Client: The site on my target, a cystatin domain from Pentapetalae, features a tryptophan on a short helix. How does my minibinder meet it?

The target sequence is MLCDGICGIPGGWQPITNLKDPHVVEIAEFAVTQHNKVAKENLKFESVIKGETQVVAGMNYKLVLAAKDGEAENNYEAVVWEKAWLGYRNLTSFKIVHS

The starting binder is SAETRRRHLQIIAAAMRRRGLPVVDDPDNPVRFKSARKRLMLRRHLRAMRWMHNQGLSRAALEASFEAFVADLQQ

Predicted starting complex, target first:
């Protein structure tokens, strides 16, 4: 309710305006790499389609990204929690989504 | 920019002062750590705050981020 239509409030999701930002791409690449490691898959990261940030104890990134599974390109939603000052990242969710 | 970095340091210093942590009376460099670990934490956090600023995140969001940083300094 406080987060509906209101950007910039702590704890709310805020859209990422520059999806080609090197840090956003780095978070997306981490998500795919970490997913491949855990799920024993070989997805190849392609691009970030959209994303949001949420300030928590650190930063949550919710990204929709494209990645190849063999010849097929699919969209995935990833959530990554980062505490930058610790050099810490954790992939908390990774799931296929429909385009 | 140097002005943005100074502003972010003042925000961190204010959060540290609220938690009873030592702050130096130097408006350009109010936060000084002897520990290499804490200096690295500060460097990384200032980089993250700059990124958040460049993304247009609100001042309230920036302020919330440094509270979490300060909480972790004591670990």
């Amino acid at each position: 309710m406080l987060c509906d239509g209101i950007c910039g409030i702590p704890g709310g999701w805020q859209p990422i305006t520059n999806l080609k930002d090197p840090h956003v791409v780095e978070i997306a690449e981490f998500a795919v790499t970490q997913h491949n490691k855990v799920a024993k898959e070989n997805l190849k990261f392609e691009s970030v389609i959209k994303g949001e940030t949420q300030v928590v104890a650190g930063m949550n990134y919710k990204l929709v990204l494209a990645a190849k599974d063999g010849e097929a390109e699919n969209n995935y939603e990833a959530v990554v929690w980062e505490k930058a000052w610790l050099g810490y990242r954790n992939l908390t969710s990774f799931k296929i989504v429909h385009s | 920019s140097a002005e943005t970095r100074r502003r972010h340091l003042q925000i961190i210093a204010a959060a540290m002062r609220r938690r009873g942590l030592p702050v130096v009376d130097d408006p350009d460099n109010p936060v000084r750590f002897k520990s290499a670990r804490k200096r690295l934490m500060l460097r990384r956090h200032l980089r993250a705050m700059r990124w958040m600023h460049n993304q247009g995140l609100s001042r309230a969001a920036l302020e919330a981020s440094f509270e979490a940083f300060v909480a972790d300094l004591q670990q």

Consultant: Its second and third helices gather around that residue, the target's Trp85, using Met41, Arg44, His45, Ala68, Phe69 and Asp72. All structures and binding outcomes here are computer predictions, not measurements.

Client: What do the binder replacements A48L and S65N do?

Consultant: In the second helix, Ala48 grazes the target's Ala84; in the third, Ser65 grazes its Val55 and Trp85. Predicted affinity rises, and this variant becomes the working design. Leu48 rests against Ala84, while Asn65 contacts Trp85 and Gly58 and hydrogen-bonds to the latter's backbone. Longer side chains may close gaps, though either replacement could be responsible.

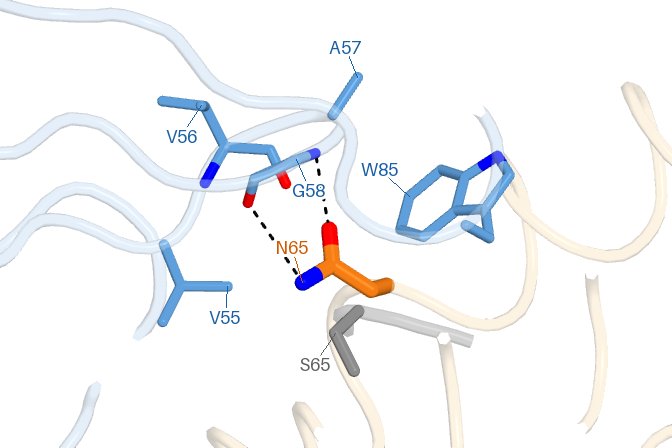
S65N near target Val55, Gly58 and Trp85, with the old side chain gray, the new one orange and target residues blue. Dashes in these pictures mark polar contacts in a single prediction; the description keeps to bonds found in a majority of the models.

Client: What about S58N with A68K?

Consultant: The binder's loop residue Ser58 has no lasting target contact, while Ala68 lies against the target's Ala57 and Trp85. This is a poorer predicted binder, so the working design stands. Asn58 stays free and Lys68 keeps the same partners, but binder Trp51 stops packing against target Asp21. Lysine may be too long or too charged for its spot.

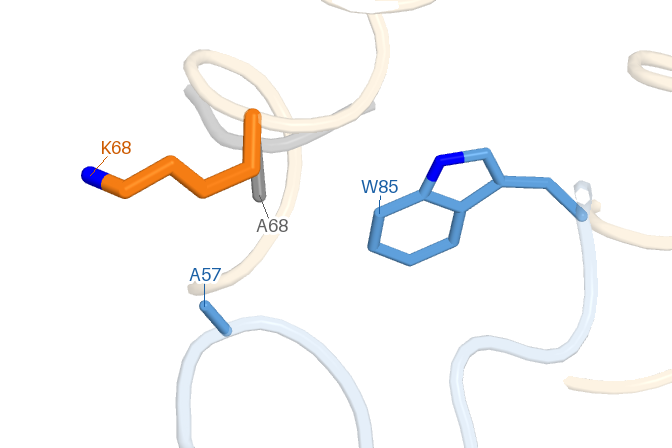
A68K beside target Ala57 and Trp85.

Client: And A60R with N65P?

Consultant: Ala60, in the third helix, now has no steady partner; Asn65 meets the target's Gly58 and Trp85. By the model, the variant is less likely to bind, and it is dropped. Arg60 finds no partner. Pro65 touches target Val55 and Trp85 but loses the Gly58 hydrogen bond, and proline may also strain the helix.

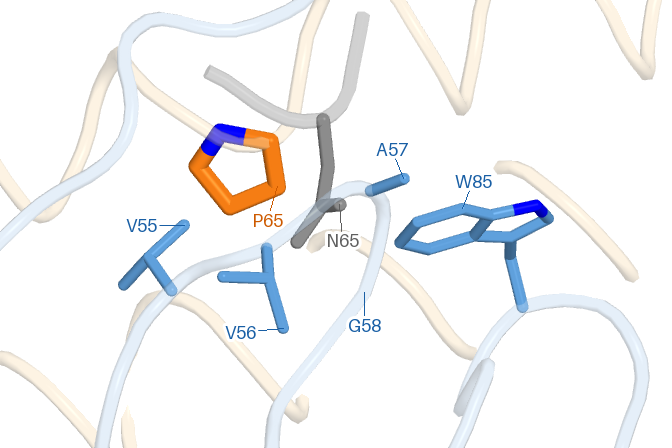
N65P near target Val55, Gly58 and Trp85.

Client: How do Q55F and L57I fare?

Consultant: Gln55, ending the binder's second helix, hydrogen-bonds to target Thr17, backbone included, and Leu57 in the next loop leans on target Gln14. Predicted affinity falls sharply, so neither is kept. Phe55 lies against the target's Ile16 and Asp21, while Ile57 only brushes its Gln14, Thr53 and Met59. Lost hydrogen bonds and looser loop packing could both contribute.

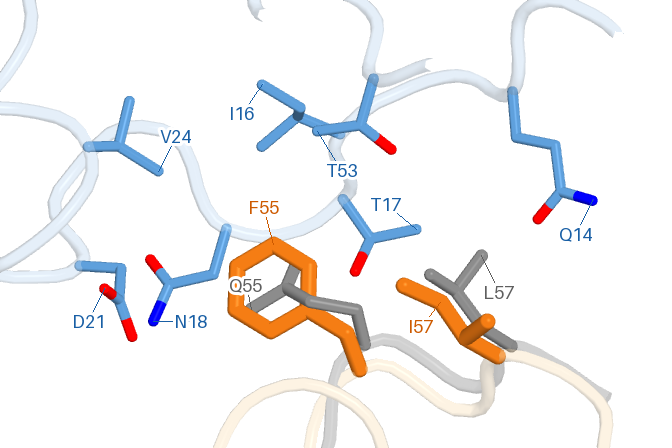
Q55F and L57I near target Gln14, Ile16, Thr17 and Asp21.

Client: What happens with Q55P alone?

Consultant: This replaces the same partner of target Thr17. The result is a much poorer predicted binder, also discarded. Pro55 makes no stable contact, and the binder shifts, with Leu57 moving from target Gln14 to Val55. Proline cannot donate hydrogen bonds and may distort the helix end.

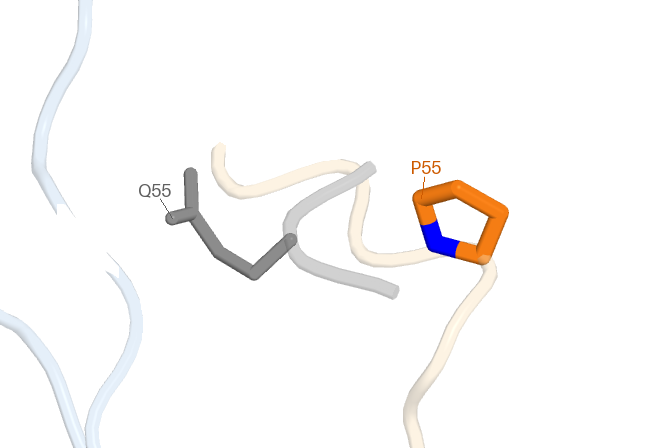
Q55P, with the old binder laid onto the new pose and no target residue close enough to draw.

Client: And W51F?

Consultant: Trp51, in the second helix, hydrogen-bonds to the target's Asp21 and sits against it, His23, Val24, Thr53 and Tyr61. Predicted affinity rises, giving a new working design. Phe51 gives up the hydrogen bond and Thr53 but keeps the other packing. The smaller ring may fit this partly hydrophobic patch more comfortably.

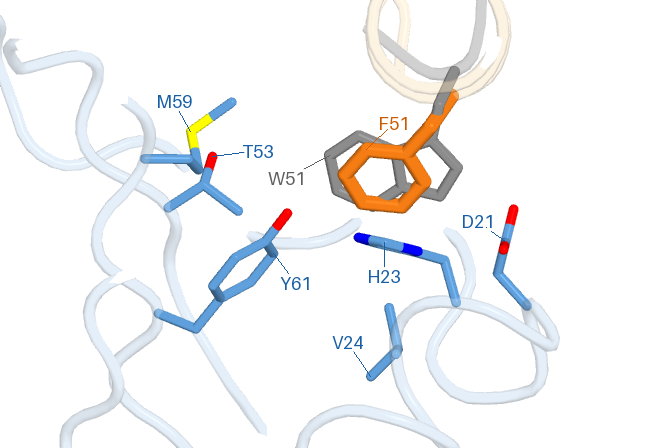
W51F among target Asp21, His23, Val24 and Tyr61.

Client: Does Q10R matter?

Consultant: Gln10, in the binder's first helix, has no steady target contact. Predicted affinity is about unchanged, and the working design stays. Arg10 also makes none, which probably explains it.

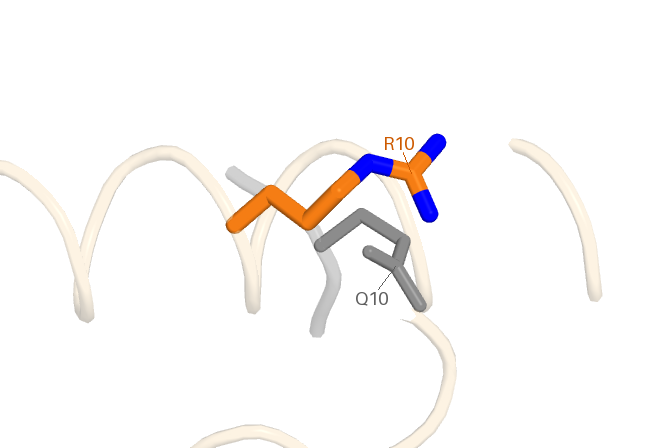
Q10R, with no target residue close enough to draw.

Client: What about the binder's V24N?

Consultant: This loop valine lies off the interface. The variant is about as likely to bind, by the model, and is not adopted. Asparagine likewise finds no partner.

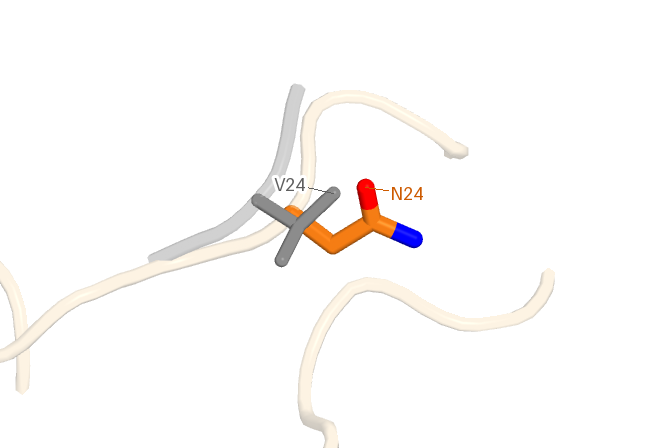
V24N, with no target residue within drawing range.

Client: And R44W with Q55I?

Consultant: Arg44, in the second helix, runs along the target's Ala84, Trp85 and Gly87, while Gln55 bonds to its Thr17. Predicted affinity falls steeply, and both are left behind. Trp44 retains only Trp85, and Ile55 merely skims target Thr17 and Thr53. Both positions lose contacts, so either could be the cause.

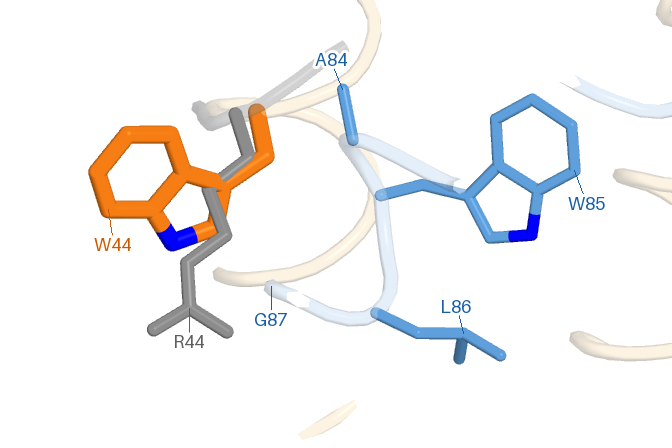
R44W near target Ala84, Trp85, Leu86 and Gly87.

Client: What does N65Q do?

Consultant: Asn65 contacts the target's Trp85 and bonds to its Gly58 backbone. The variant is a comparable predicted binder, so asparagine stays. Gln65 preserves these contacts and adds target Val55, suggesting either amide serves.

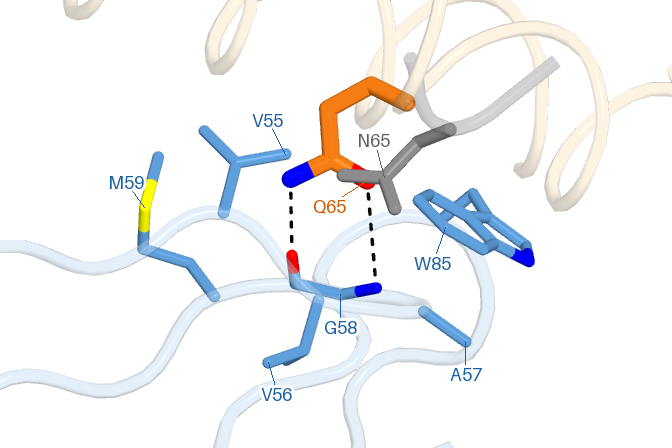
N65Q near target Val55, Gly58 and Trp85.

Client: How about R47Y with Q55T?

Consultant: Arg47, in the second helix, forms a salt bridge with target Glu26, and Gln55 has its bonds to target Thr17. The model makes this variant far less likely to bind, and it is set aside. Tyr47 trades the salt bridge for contact with target His23, while Thr55 has only a backbone hydrogen bond to Thr17. Threonine may lack glutamine's reach, though the lost charge pair could matter too.

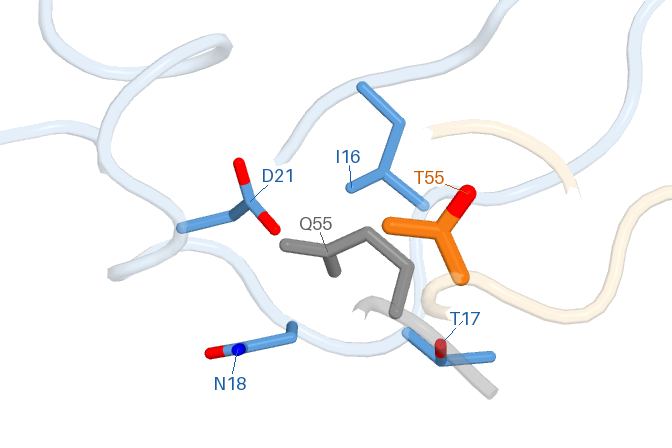
Q55T near target Ile16, Thr17, Asn18 and Asp21.

Client: And A61Q with F66A?

Consultant: Both are in the third helix, where Ala61 just reaches target Val55 and Phe66 has no steady target contact. This is a better predicted binder and becomes the working design. Gln61 fits against the target's Gly8, Pro10 and Val55 and hydrogen-bonds to its Gln14. Ala66 remains free, and binder Asn65 loses its packing against Gly58. Glutamine's added reach is the likelier explanation, but no variant separates the two replacements.

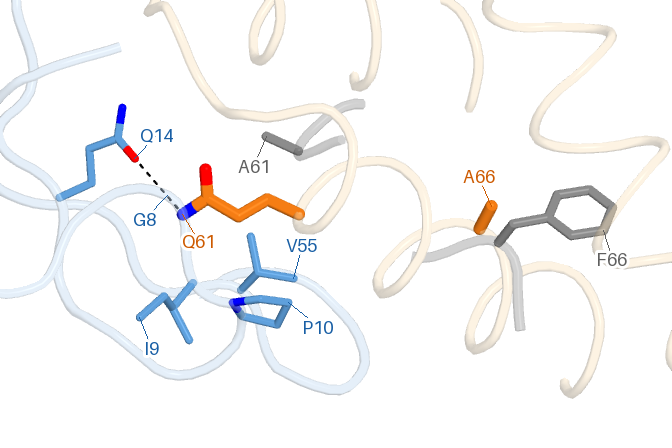
A61Q and F66A, with target Gly8, Pro10, Gln14 and Val55.

Client: What about M41I with L48W?

Consultant: Both second-helix residues touch target Trp85, and Leu48 also meets Ala84. Predicted affinity falls a long way, so the working design holds. Ile41 keeps Trp85, but Trp48 leaves it, touching target Met59 and Ala84, and binder Arg44 loses Ala84. The large ring may crowd this spot, though a branched isoleucine could also disturb the helix.

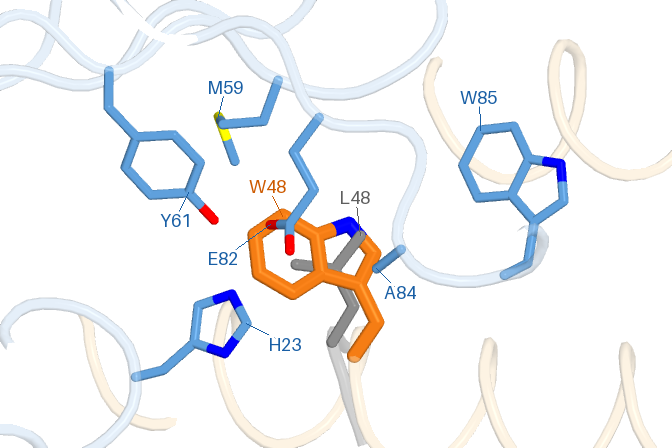
L48W near target Met59, Ala84 and Trp85.

Client: And L48A?

Consultant: This restores the original residue where leucine meets target Ala84 and Trp85. Predicted affinity holds about level, and leucine is retained. Ala48 hardly reaches Ala84, so leucine's packing seems dispensable here. That hints that S65N drove the earlier gain, although the surrounding design has since changed.

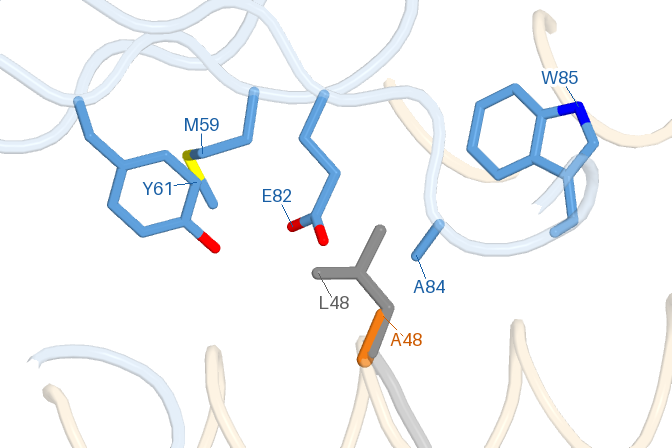
L48A near target Ala84 and Trp85.

Client: What does D28E change?

Consultant: Asp28 sits in a binder loop without a target partner. The variant is an equivalent predicted binder and is not carried forward. Glu28 keeps the charge and is equally uninvolved.

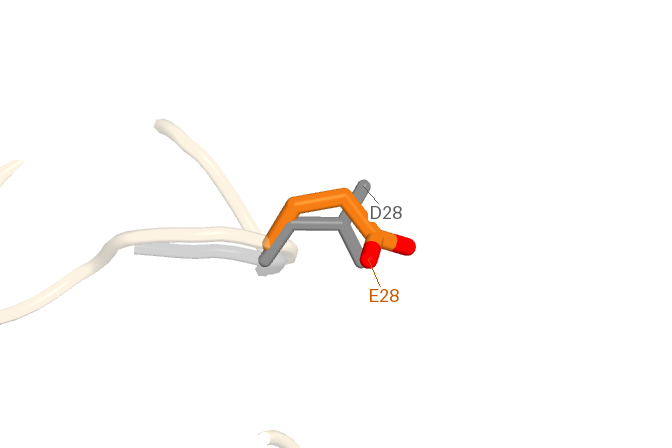
D28E, with no target residue near enough to show.

Client: And R5E with H53S?

Consultant: Neither Arg5 in the first helix nor His53 in the second steadily touches the target. Predicted affinity is much the same, leaving the working design as it is. Neither new residue finds a partner, and binder Leu48 loses target Trp85 at no evident cost.

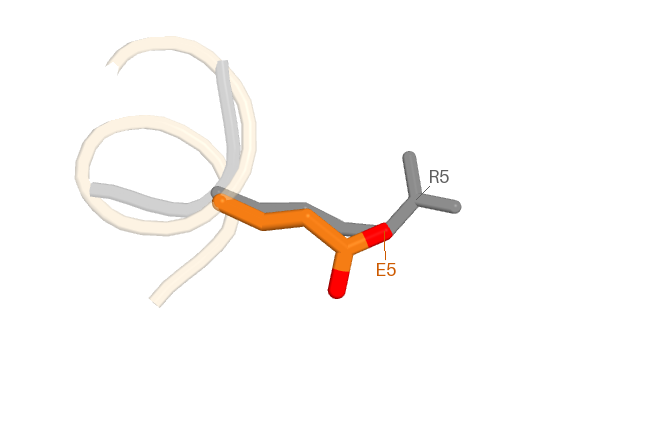
R5E, with no target residue close enough to draw.

Client: Which design is best overall?

Consultant: The working design carrying A48L, W51F, A61Q, S65N and F66A. It is a far better predicted binder than the start, with a confidently modelled interface.

Its sequence is SAETRRRHLQIIAAAMRRRGLPVVDDPDNPVRFKSARKRLMLRRHLRLMRFMHNQGLSRAQLEANAEAFVADLQQ

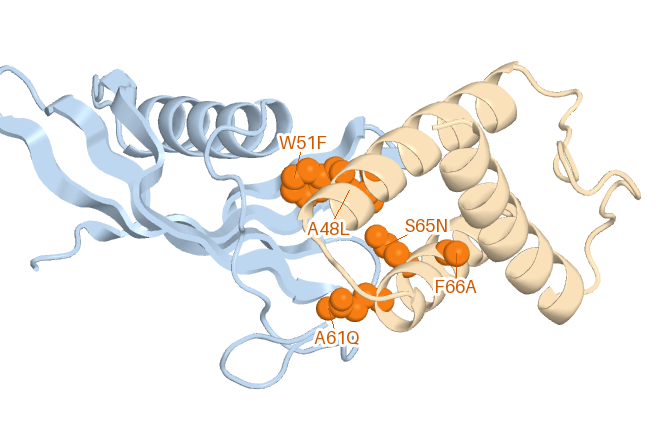
The final complex, with the target pale blue, the binder pale orange and side chains that differ from the start as orange spheres.

Client: So what does this target want from a binder?

Consultant: The predictions favor enclosing the target's Trp85 with binder Met41, Arg44, His45, Ala68, Phe69 and Asp72, the last also forming a salt bridge to target Lys83. They favor phenylalanine over tryptophan at binder position 51, against target His23, Val24 and Tyr61. Glutamine suits position 55, bonding to target Thr17 and Asn18; every variant replacing it has much lower predicted affinity, though only proline is tried alone. Glutamine at 61 appears useful for reaching target Pro10 and Gln14, either amide suits 65, and leucine or alanine serves at 48.

They argue against proline at 55 and, less certainly because the replacements come in pairs, against proline at 65, tryptophan at 44 or 48, lysine at 68 and losing the Arg47 salt bridge. Changes made only away from the interface bring no predicted gain.